# Shaping a nanobody against sigma-24

A phenylalanine, with its broad nonpolar ring, sits on one helix of our target, RNA polymerase subunit sigma-24 from Spirochaetota. The sequence may cover only one domain.

Target: MNVGKNEYFTQVFDAHYTLLMRVVYRITGREDVAEEIVQEAFIKYYERVDILPRDEGVKYWLLRVVRNLALNYEKRRGRERKAVEKFFHETRTVSTHEGESSLLKQVAVEEVQAALLEVPYNLRIVLILKEYAGFNYQEIAQMLGITEGNVKVRVHRARTQLGQHLNKGEV

Starting nanobody: QVQLQESGGGLVQAGGSLRLSCAVSGITVSRKFMYWYRQAPGKQRELVAIIIGNDLTVYADSAKGRFTISRDNTKNTVYLQMDNLKPEDTAVYYCNAIRLGTKYWGQGTQVTVSS

Predicted structure:
Amino acid sequence: MNVGKNEYFTQVFDAHYTLLMRVVYRITGREDVAEEIVQEAFIKYYERVDILPRDEGVKYWLLRVVRNLALNYEKRRGRERKAVEKFFHETRTVSTHEGESSLLKQVAVEEVQAALLEVPYNLRIVLILKEYAGFNYQEIAQMLGITEGNVKVRVHRARTQLGQHLNKGEV
Amino acid sequence: QVQLQESGGGLVQAGGSLRLSCAVSGITVSRKFMYWYRQAPGKQRELVAIIIGNDLTVYADSAKGRFTISRDNTKNTVYLQMDNLKPEDTAVYYCNAIRLGTKYWGQGTQVTVSS
């Protein structure tokens, strides 16, 4: 049964929104940024819904779009961090990372997310797709346009670097 | 805590209009994906309208041209204006939002359209 453009869009949205939000939130560490990126990805999809195939490839198309948008955010965040550091000479934080709560469990979760943000983007994204989104190596390779072997190497390196940042325990 | 409360339902004659409201707390409605669903007796819940980002709206074919989704950021409220109502629009209408992969639903408001 061929459904209309708008009904099909809502089916795609319902099927993939949650996954995209989880992935992008882990990449960026910020809910507001993740929502903006995922919204933009679905807006771009809606503009093309009549010309893109109605198949499982839509998941990979959406993931590539959010990956590219998240990369642009990462580049902008790097420039903003340098500018802030230059003007204010930030050397430490008095509170725990993103810690608005006194709960020790919430602090530990925030430390993992903070450590994840220290992993370079090209490693961070493969780790997130593998560990948090549940994709296999072949799916990640197809999505990112790299070899399956390269994905395996990047996941290994990402796990190693994440562990190194967690073990440092810096505030 | 995210909470949604629908209101504005009721009994209306065919051809009439109703405006549903969804009061939201725990998140701001500005720039969020906000939705209206409906469920008629014995049927599965179906999407009626989405509002995305600033102004992109998407409607199910059954609602297109008759229903309008909107939001008022100062009142943190989402609306569904329903015009030219038909008996087949009779259903419980639900407001919905998603935050970080978790779906939040309201309690629903009954709309009954008599001929």
């Amino acid at each position: 049964m061929n459904v209309g453009k708008n009904e099909y869009f809502t089916q795609v949205f319902d099927a993939h929104y949650t996954l995209l939000m989880r992935v992008v939130y882990r990449i960026t560490g910020r809910e507001d940024v993740a929502e903006e990126i995922v919204q933009e990805a679905f807006i771009k999809y809606y503009e093309r819904v009549d010309i893109l195939p109605r198949d499982e490839g839509v998941k990979y198309w959406l993931l590539r779009v959010v990956r590219n948008l998240a990369l642009n955010y990462e580049k902008r965040r790097g420039r903003e961090r340098k500018a802030v550091e230059k003007f204010f000479h930030e050397t430490r934080t008095v509170s725990t990372h993103e810690g608005e709560s006194s709960l020790l469990k919430q602090v530990a979760v925030e430390e993992v997310q903070a450590a994840l943000l220290e992993v370079p983007y090209n490693l961070r994204i493969v780790l997130i797709l593998k560990e948090y989104a549940g994709f296999n190596y072949q799916e990640i390779a197809q999505m990112l346009g790299i070899t399956e072997g390269n994905v395996k190497v990047r996941v290994h390196r990402a796990r190693t670097q994440l562990g190194q940042h967690l073990n440092k325990g810096e505030v | 805590q995210v909470q949604l409360q629908e209101s504005g339902g009721g009994l209306v004659q065919a051809g009439g209009s109703l405006r549903l409201s969804c009061a939201v707390s725990g998140i701001t409605v500005s720039r969020k994906f906000m939705y209206w669903y409906r469920q008629a007796p014995g049927k599965q819940r179906e999407l009626v309208a989405i509002i995305i980002g600033n102004d992109l709206t998407v409607y199910a074919d059954s609602a297109k041209g008759r229903f309008t989704i909107s939001r008022d950021n100062t009142k943190n409220t989402v609306y569904l204006q329903m015009d030219n109502l038909k008996p087949e629009d009779t259903a419980v209408y639900y407001c919905n939002a998603i935050r970080l992969g978790t779906k939040y639903w309201g309690q629903g408001t009954q709309v009954t359209v008599s001929s």

All structures and binding outcomes here are computed, not measured. Numbering is sequential along each chain, without an antibody scheme. Swaps always belong to the binder, and each design modifies the reference, the best design so far. The first reference is the starting nanobody, which has no reliable modelled pose.

## The CDR loops

Design 1 makes F33Y in CDR1 and I98V+R99Y in CDR3, where no contacts can yet be assigned. Is it predicted to hold the target more tightly?

Result: Seemingly not; its grip loosens. The pose remains uncertain, so contacts cannot explain why.

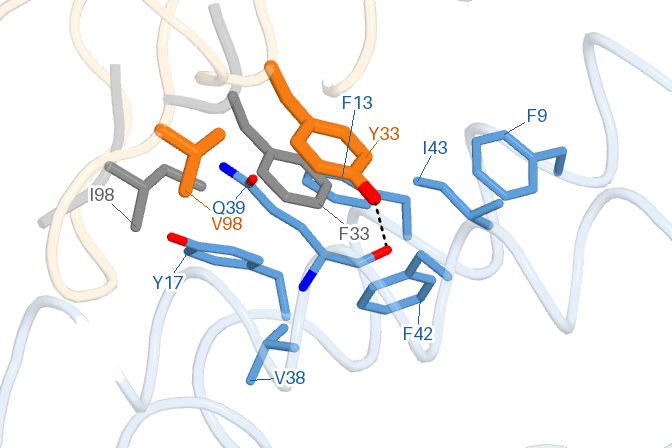
F33Y+I98V beside target Phe13, Tyr17 and Gln39, with old side chains gray, new ones orange and target residues blue. Throughout, dashed lines are the polar contacts of just the one model drawn; the text counts only contacts that most of the models share.

Design 2, I50V+L56A+Y59N, shrinks three CDR2 side chains whose partners are unknown. Does predicted binding drop?

Result: Yes, it drops. Nonpolar surface is lost, but without a dependable pose that explanation is a guess.

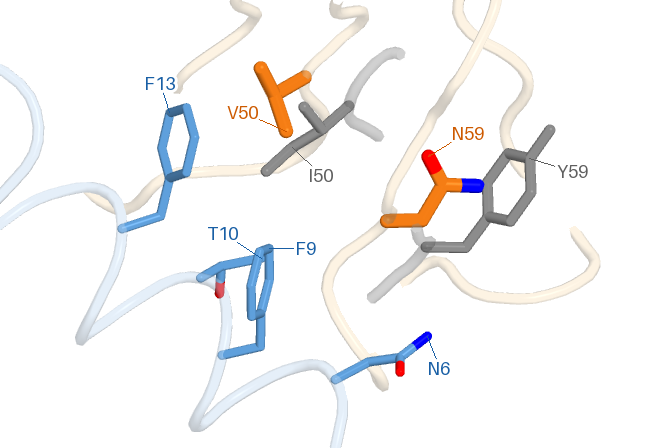
I50V+Y59N beside target Asn6, Phe9, Thr10 and Phe13.

Design 3, R31K+L56A+I98V, changes one residue per loop, again with no known partners. Should the model show it binding less or more avidly?

Result: Less avidly. There is still no settled pose to interpret.

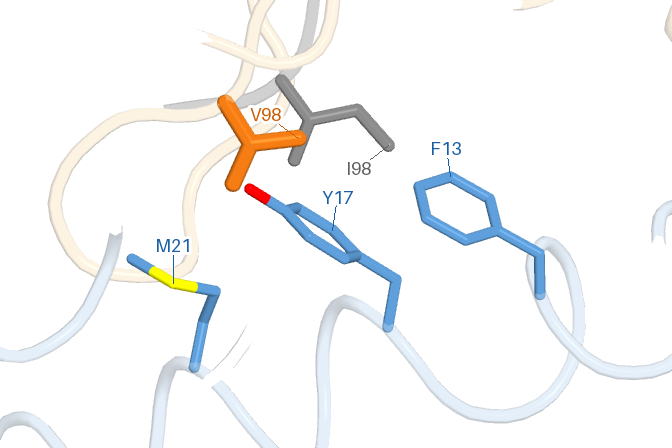
I98V beside target Phe13, Tyr17 and Met21.

Design 4 makes K32R in CDR1 and I52M+T57E in CDR2, starting from the same uncertain pose. Is a tighter hold predicted?

Result: Seemingly yes, by a large margin, and it becomes the reference. Binder Arg32 forms a salt bridge with target Glu35, and binder Met52 packs against target Phe9 and Tyr46. Binder Glu57 finds no steady partner. Charge pairing and a flexible nonpolar chain may together anchor the pose, though no swap is tested alone.

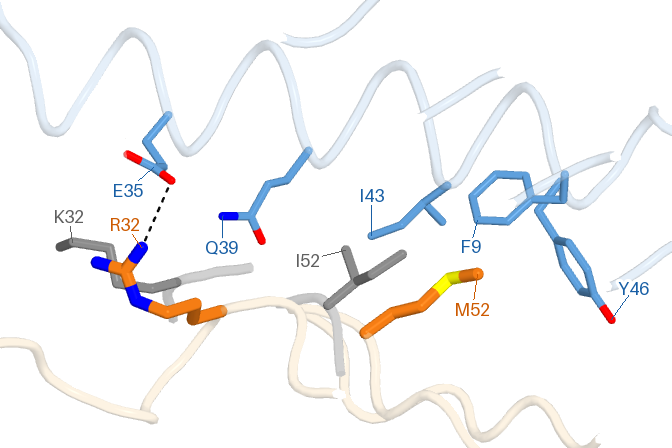
I52M+K32R beside target Phe9, Glu35 and Tyr46.

## The target's acidic and aromatic surfaces

Design 5 is G53S+I98R+L100H. Binder Gly53 grazes target Gln39, Ile98 lies against target Phe13 and Tyr17, and Leu100 against target Glu31. Does computed binding fall?

Result: No, it holds about steady, and the reference stays. Binder Arg98 pairs with target Asp14, His100 hydrogen-bonds to target Glu31, and Ser53 makes little contact. Binder Arg99 loses its salt bridge to target Glu31, so gains and losses may cancel.

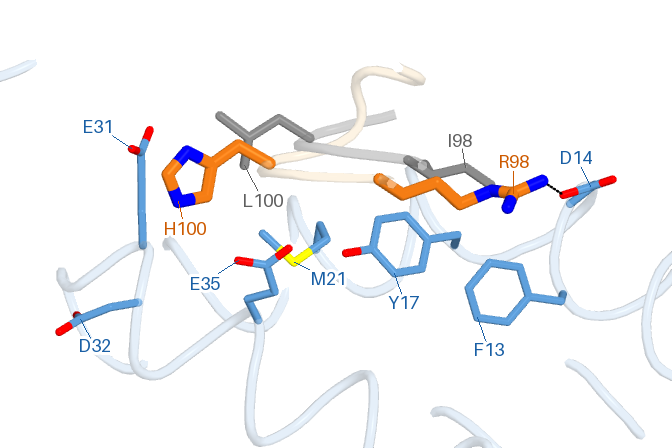
I98R+L100H beside target Phe13, Asp14, Tyr17 and Glu31.

Design 6 is R31Y+R32I+L56F. The binder's arginines pair with target Glu36 and Glu35, respectively, while Leu56 rests on target Tyr46. Is predicted binding less or more avid?

Result: Far less avid, and the reference stays. No reliable pose survives, plausibly because both positive partners for these glutamates are gone.

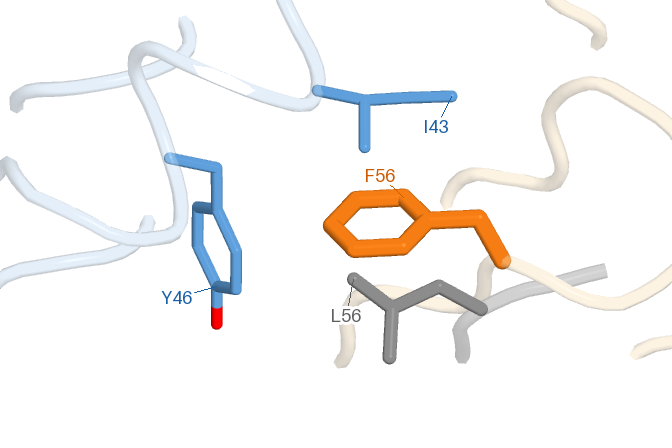
L56F beside target Ile43 and Tyr46.

Design 7 is Y35M+L56F+G101D. Binder Tyr35 only brushes target Phe13, Leu56 rests on target Tyr46, and Gly101 skims target Thr18. Does the modelled hold tighten?

Result: Seemingly yes, and this is the new reference. In a shifted pose, binder Met35 packs on target Phe13, Phe56 covers target Ile43 and Tyr46, and Asp101 forms a salt bridge with target Arg22. Binder Arg32 now reaches target Glu31 too. Fuller packing and added charge pairs probably outweigh some contacts lost in the shift. L56F's presence here suggests that the arginine swaps hurt design 6.

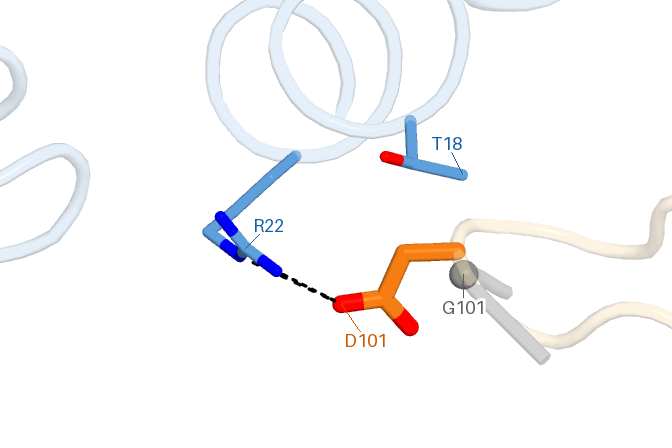
G101D beside target Thr18 and Arg22, with the old binder laid onto the new pose.

Design 8 is Y59N+D101Y+K103F. Binder Tyr59 has a backbone hydrogen bond with target Asn6, while Asp101 and Lys103 pair with target Arg22 and Asp14. Does predicted binding decline?

Result: Yes, it declines, and design 7 stays. Binder Asn59 keeps the backbone bond, Tyr101 leans on target Arg22, and Phe103 hardly reaches the target. The rings apparently fail to make up for the lost salt bridges.

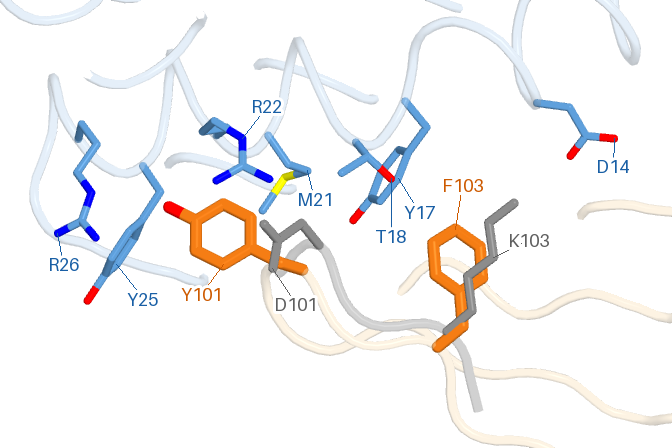
D101Y+K103F beside target Asp14, Tyr17, Thr18 and Arg22.

Design 9 is R32Y+Y59W+I98V. Binder Arg32 bridges target Glu31 and Glu35, Tyr59 has its backbone bond with target Asn6, and Ile98 contacts target Tyr17. Would you expect less or more avid binding?

Result: Far less avid in the model, so design 7 stays. The pose becomes unreliable. Losing binder Arg32 is the likeliest cause, since tyrosine cannot replace its charge.

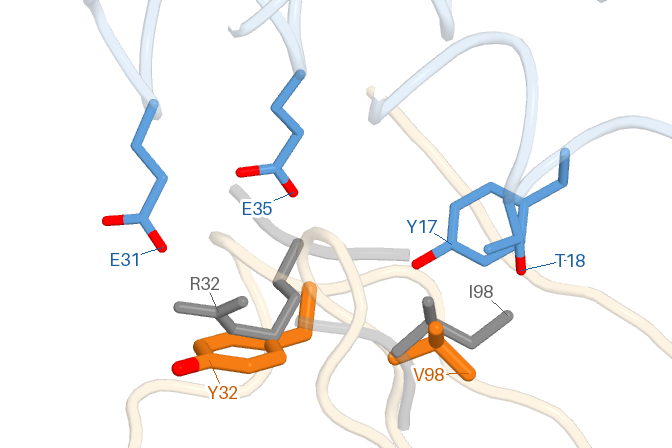
I98V+R32Y beside target Tyr17, Glu31 and Glu35.

## The face between target Phe13 and Gln39

Design 10 is F33M+L100D+K103Y. Binder Phe33 sits among target Phe13, Tyr17, Val38 and Gln39. Binder Leu100 touches target Tyr25 and Glu31, and Lys103 pairs with target Asp14. Is the predicted grip firmer?

Result: Seemingly not; it loosens greatly, and design 7 stays. No trustworthy pose remains. Binder Asp100 might repel target Glu31, while Tyr103 cannot form a salt bridge.

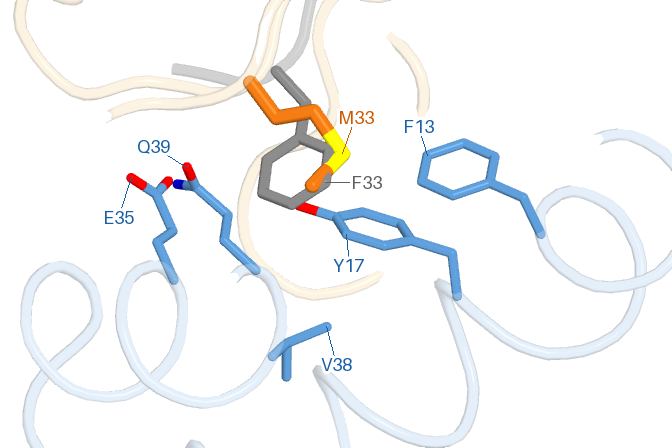
F33M beside target Phe13, Tyr17, Val38 and Gln39.

Design 11 is F33M+G53E+L100Y. Binder Phe33 and Leu100 start with those same contacts, and Gly53 has a backbone hydrogen bond with target Gln39. Does computed binding drop?

Result: No, it climbs, giving a new reference. Binder Met33 fits among target Phe13, Met21, Val38 and Gln39, with a backbone hydrogen bond to target Glu35. Binder Glu53 keeps its backbone bond and adds packing on target Gln39, while Tyr100 retains the leucine's partners. Methionine's flexibility may improve the fit, though credit belongs to the set. F33M now seems an unlikely sole cause of design 10's fall.

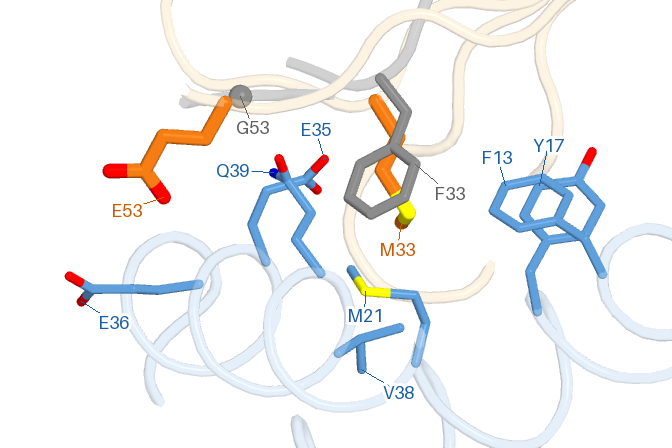
F33M+G53E beside target Phe13, Met21, Glu35, Val38 and Gln39.

Design 12 is R31W+F56Y+Y59R. Binder Arg31 has a backbone hydrogen bond with target Gln39, Phe56 covers target Ile43 and Tyr46, and Tyr59 grazes target Asn6 and Thr10. Is modelled binding less or more avid?

Result: Less avid, so design 11 stays. Binder Trp31 spreads over target Glu31, Asp32 and Glu35, Tyr56 keeps the same partners, and Arg59 gains a backbone bond with target Asn6. However, binder Met33 loses target Met21 and Val38, and Met35 loses target Tyr17. Contact at the edge may come at the cost of central packing.

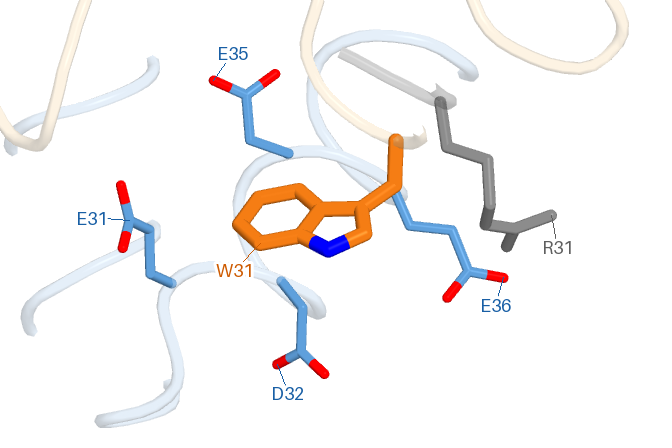
R31W beside target Glu31, Asp32, Glu35 and Glu36.

## The charged rim

Design 13 is R32P+F56Y+D101V. Binder Arg32 pairs with target Glu31 and Glu35, Phe56 lies on target Ile43 and Tyr46, and Asp101 pairs with target Arg22. Is a tighter hold expected?

Result: Seemingly not; the predicted grip loosens sharply, and design 11 stays. Binder Pro32 merely skims target Gln39, Val101 contacts target Thr18 and Met21, and Tyr56 keeps its partners. The lost salt bridges and reduced packing by binder Met33 probably account for the fall.

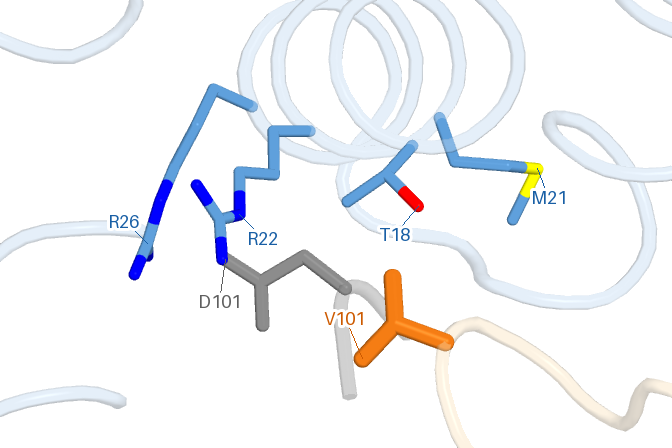
D101V beside target Thr18, Met21 and Arg22.

Design 14 is R31L+I50V+R99Q. Binder Arg31 has its backbone bond with target Gln39, Ile50 touches target Phe9 and Phe13, and Arg99 pairs with target Glu31. Does predicted binding weaken?

Result: No, it holds about steady, and design 11 stays. Binder Leu31 keeps the backbone bond, Val50 retains only target Phe13, and Gln99 touches target Glu31 without a salt bridge. That bridge may be dispensable because binder Arg32 serves the same glutamate.

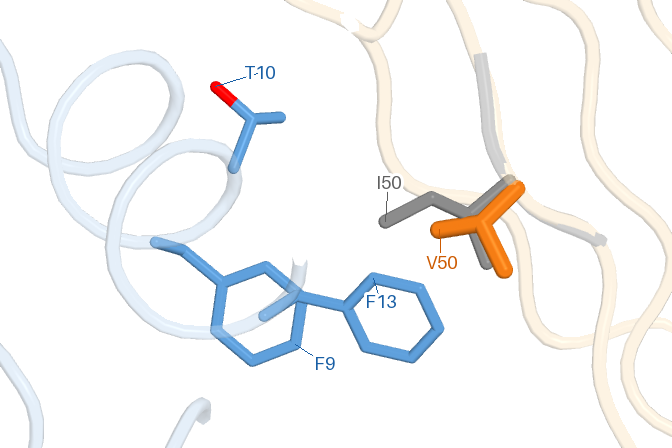
I50V beside target Phe9, Thr10 and Phe13.

Design 15 is R32T+N96K+Y100R. Binder Arg32 bridges target Glu31 and Glu35, Asn96 hydrogen-bonds to target Tyr17, and Tyr100 rests on target Tyr25 and Glu31. Is computed binding less or more avid?

Result: Far less avid, and design 11 stays. Binder Thr32 touches target Glu35 without charge pairing, Lys96 only brushes target Asp14, and Arg100 hydrogen-bonds to target Tyr25. Positive charge added elsewhere apparently cannot stand in for binder Arg32.

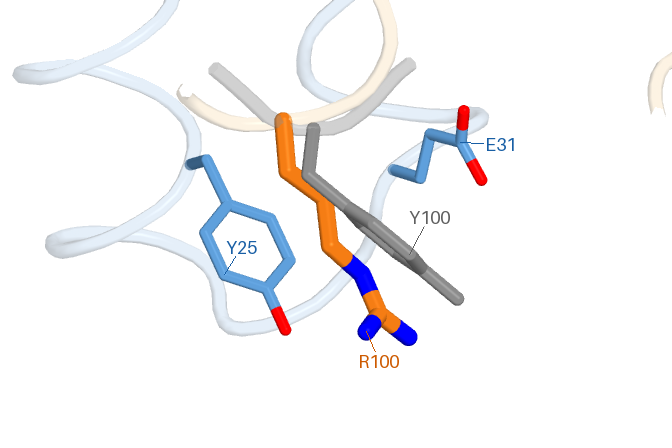
Y100R beside target Tyr25 and Glu31.

## The whole interface

Design 11 is the best overall, with a confidently modelled interface and far better predicted binding than the start. It carries K32R+F33M+Y35M+I52M+G53E+L56F+T57E+L100Y+G101D.

Final nanobody: QVQLQESGGGLVQAGGSLRLSCAVSGITVSRRMMMWYRQAPGKQRELVAIIMENDFEVYADSAKGRFTISRDNTKNTVYLQMDNLKPEDTAVYYCNAIRYDTKYWGQGTQVTVSS

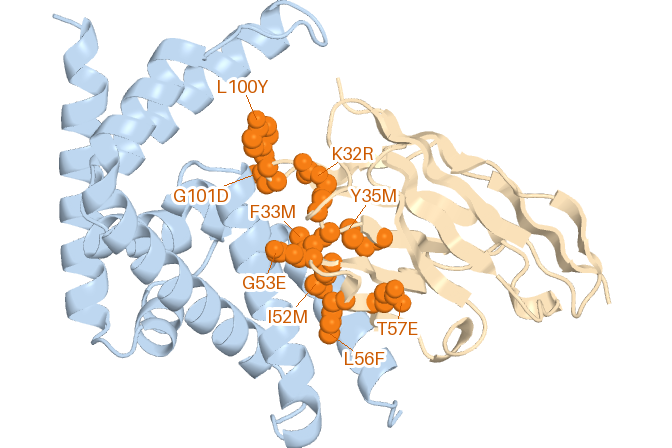
The final complex, with the target pale blue, the binder pale orange and side chains that differ from the start as orange spheres.

The predictions favor a nonpolar center flanked by matched charges. Binder Met33, Met35, Ile50 and Met52, helped by framework Leu47, surround target Phe13. Binder Ile98 covers target Tyr17 and Met21, while rings at binder positions 56 and 100 meet target Tyr46 and Tyr25.

Above all, the predictions favor arginine at binder position 32, facing target Glu31 and Glu35. Every design that replaces it falls sharply, though always alongside other swaps. They also favor aspartate at binder position 101, opposite target Arg22, whereas binder Arg31 and Arg99 appear more replaceable.

They argue against trading the charges at binder positions 32 and 101 for neutral side chains and, more tentatively, against an acid at position 100 or edge bulk that disturbs the central methionines.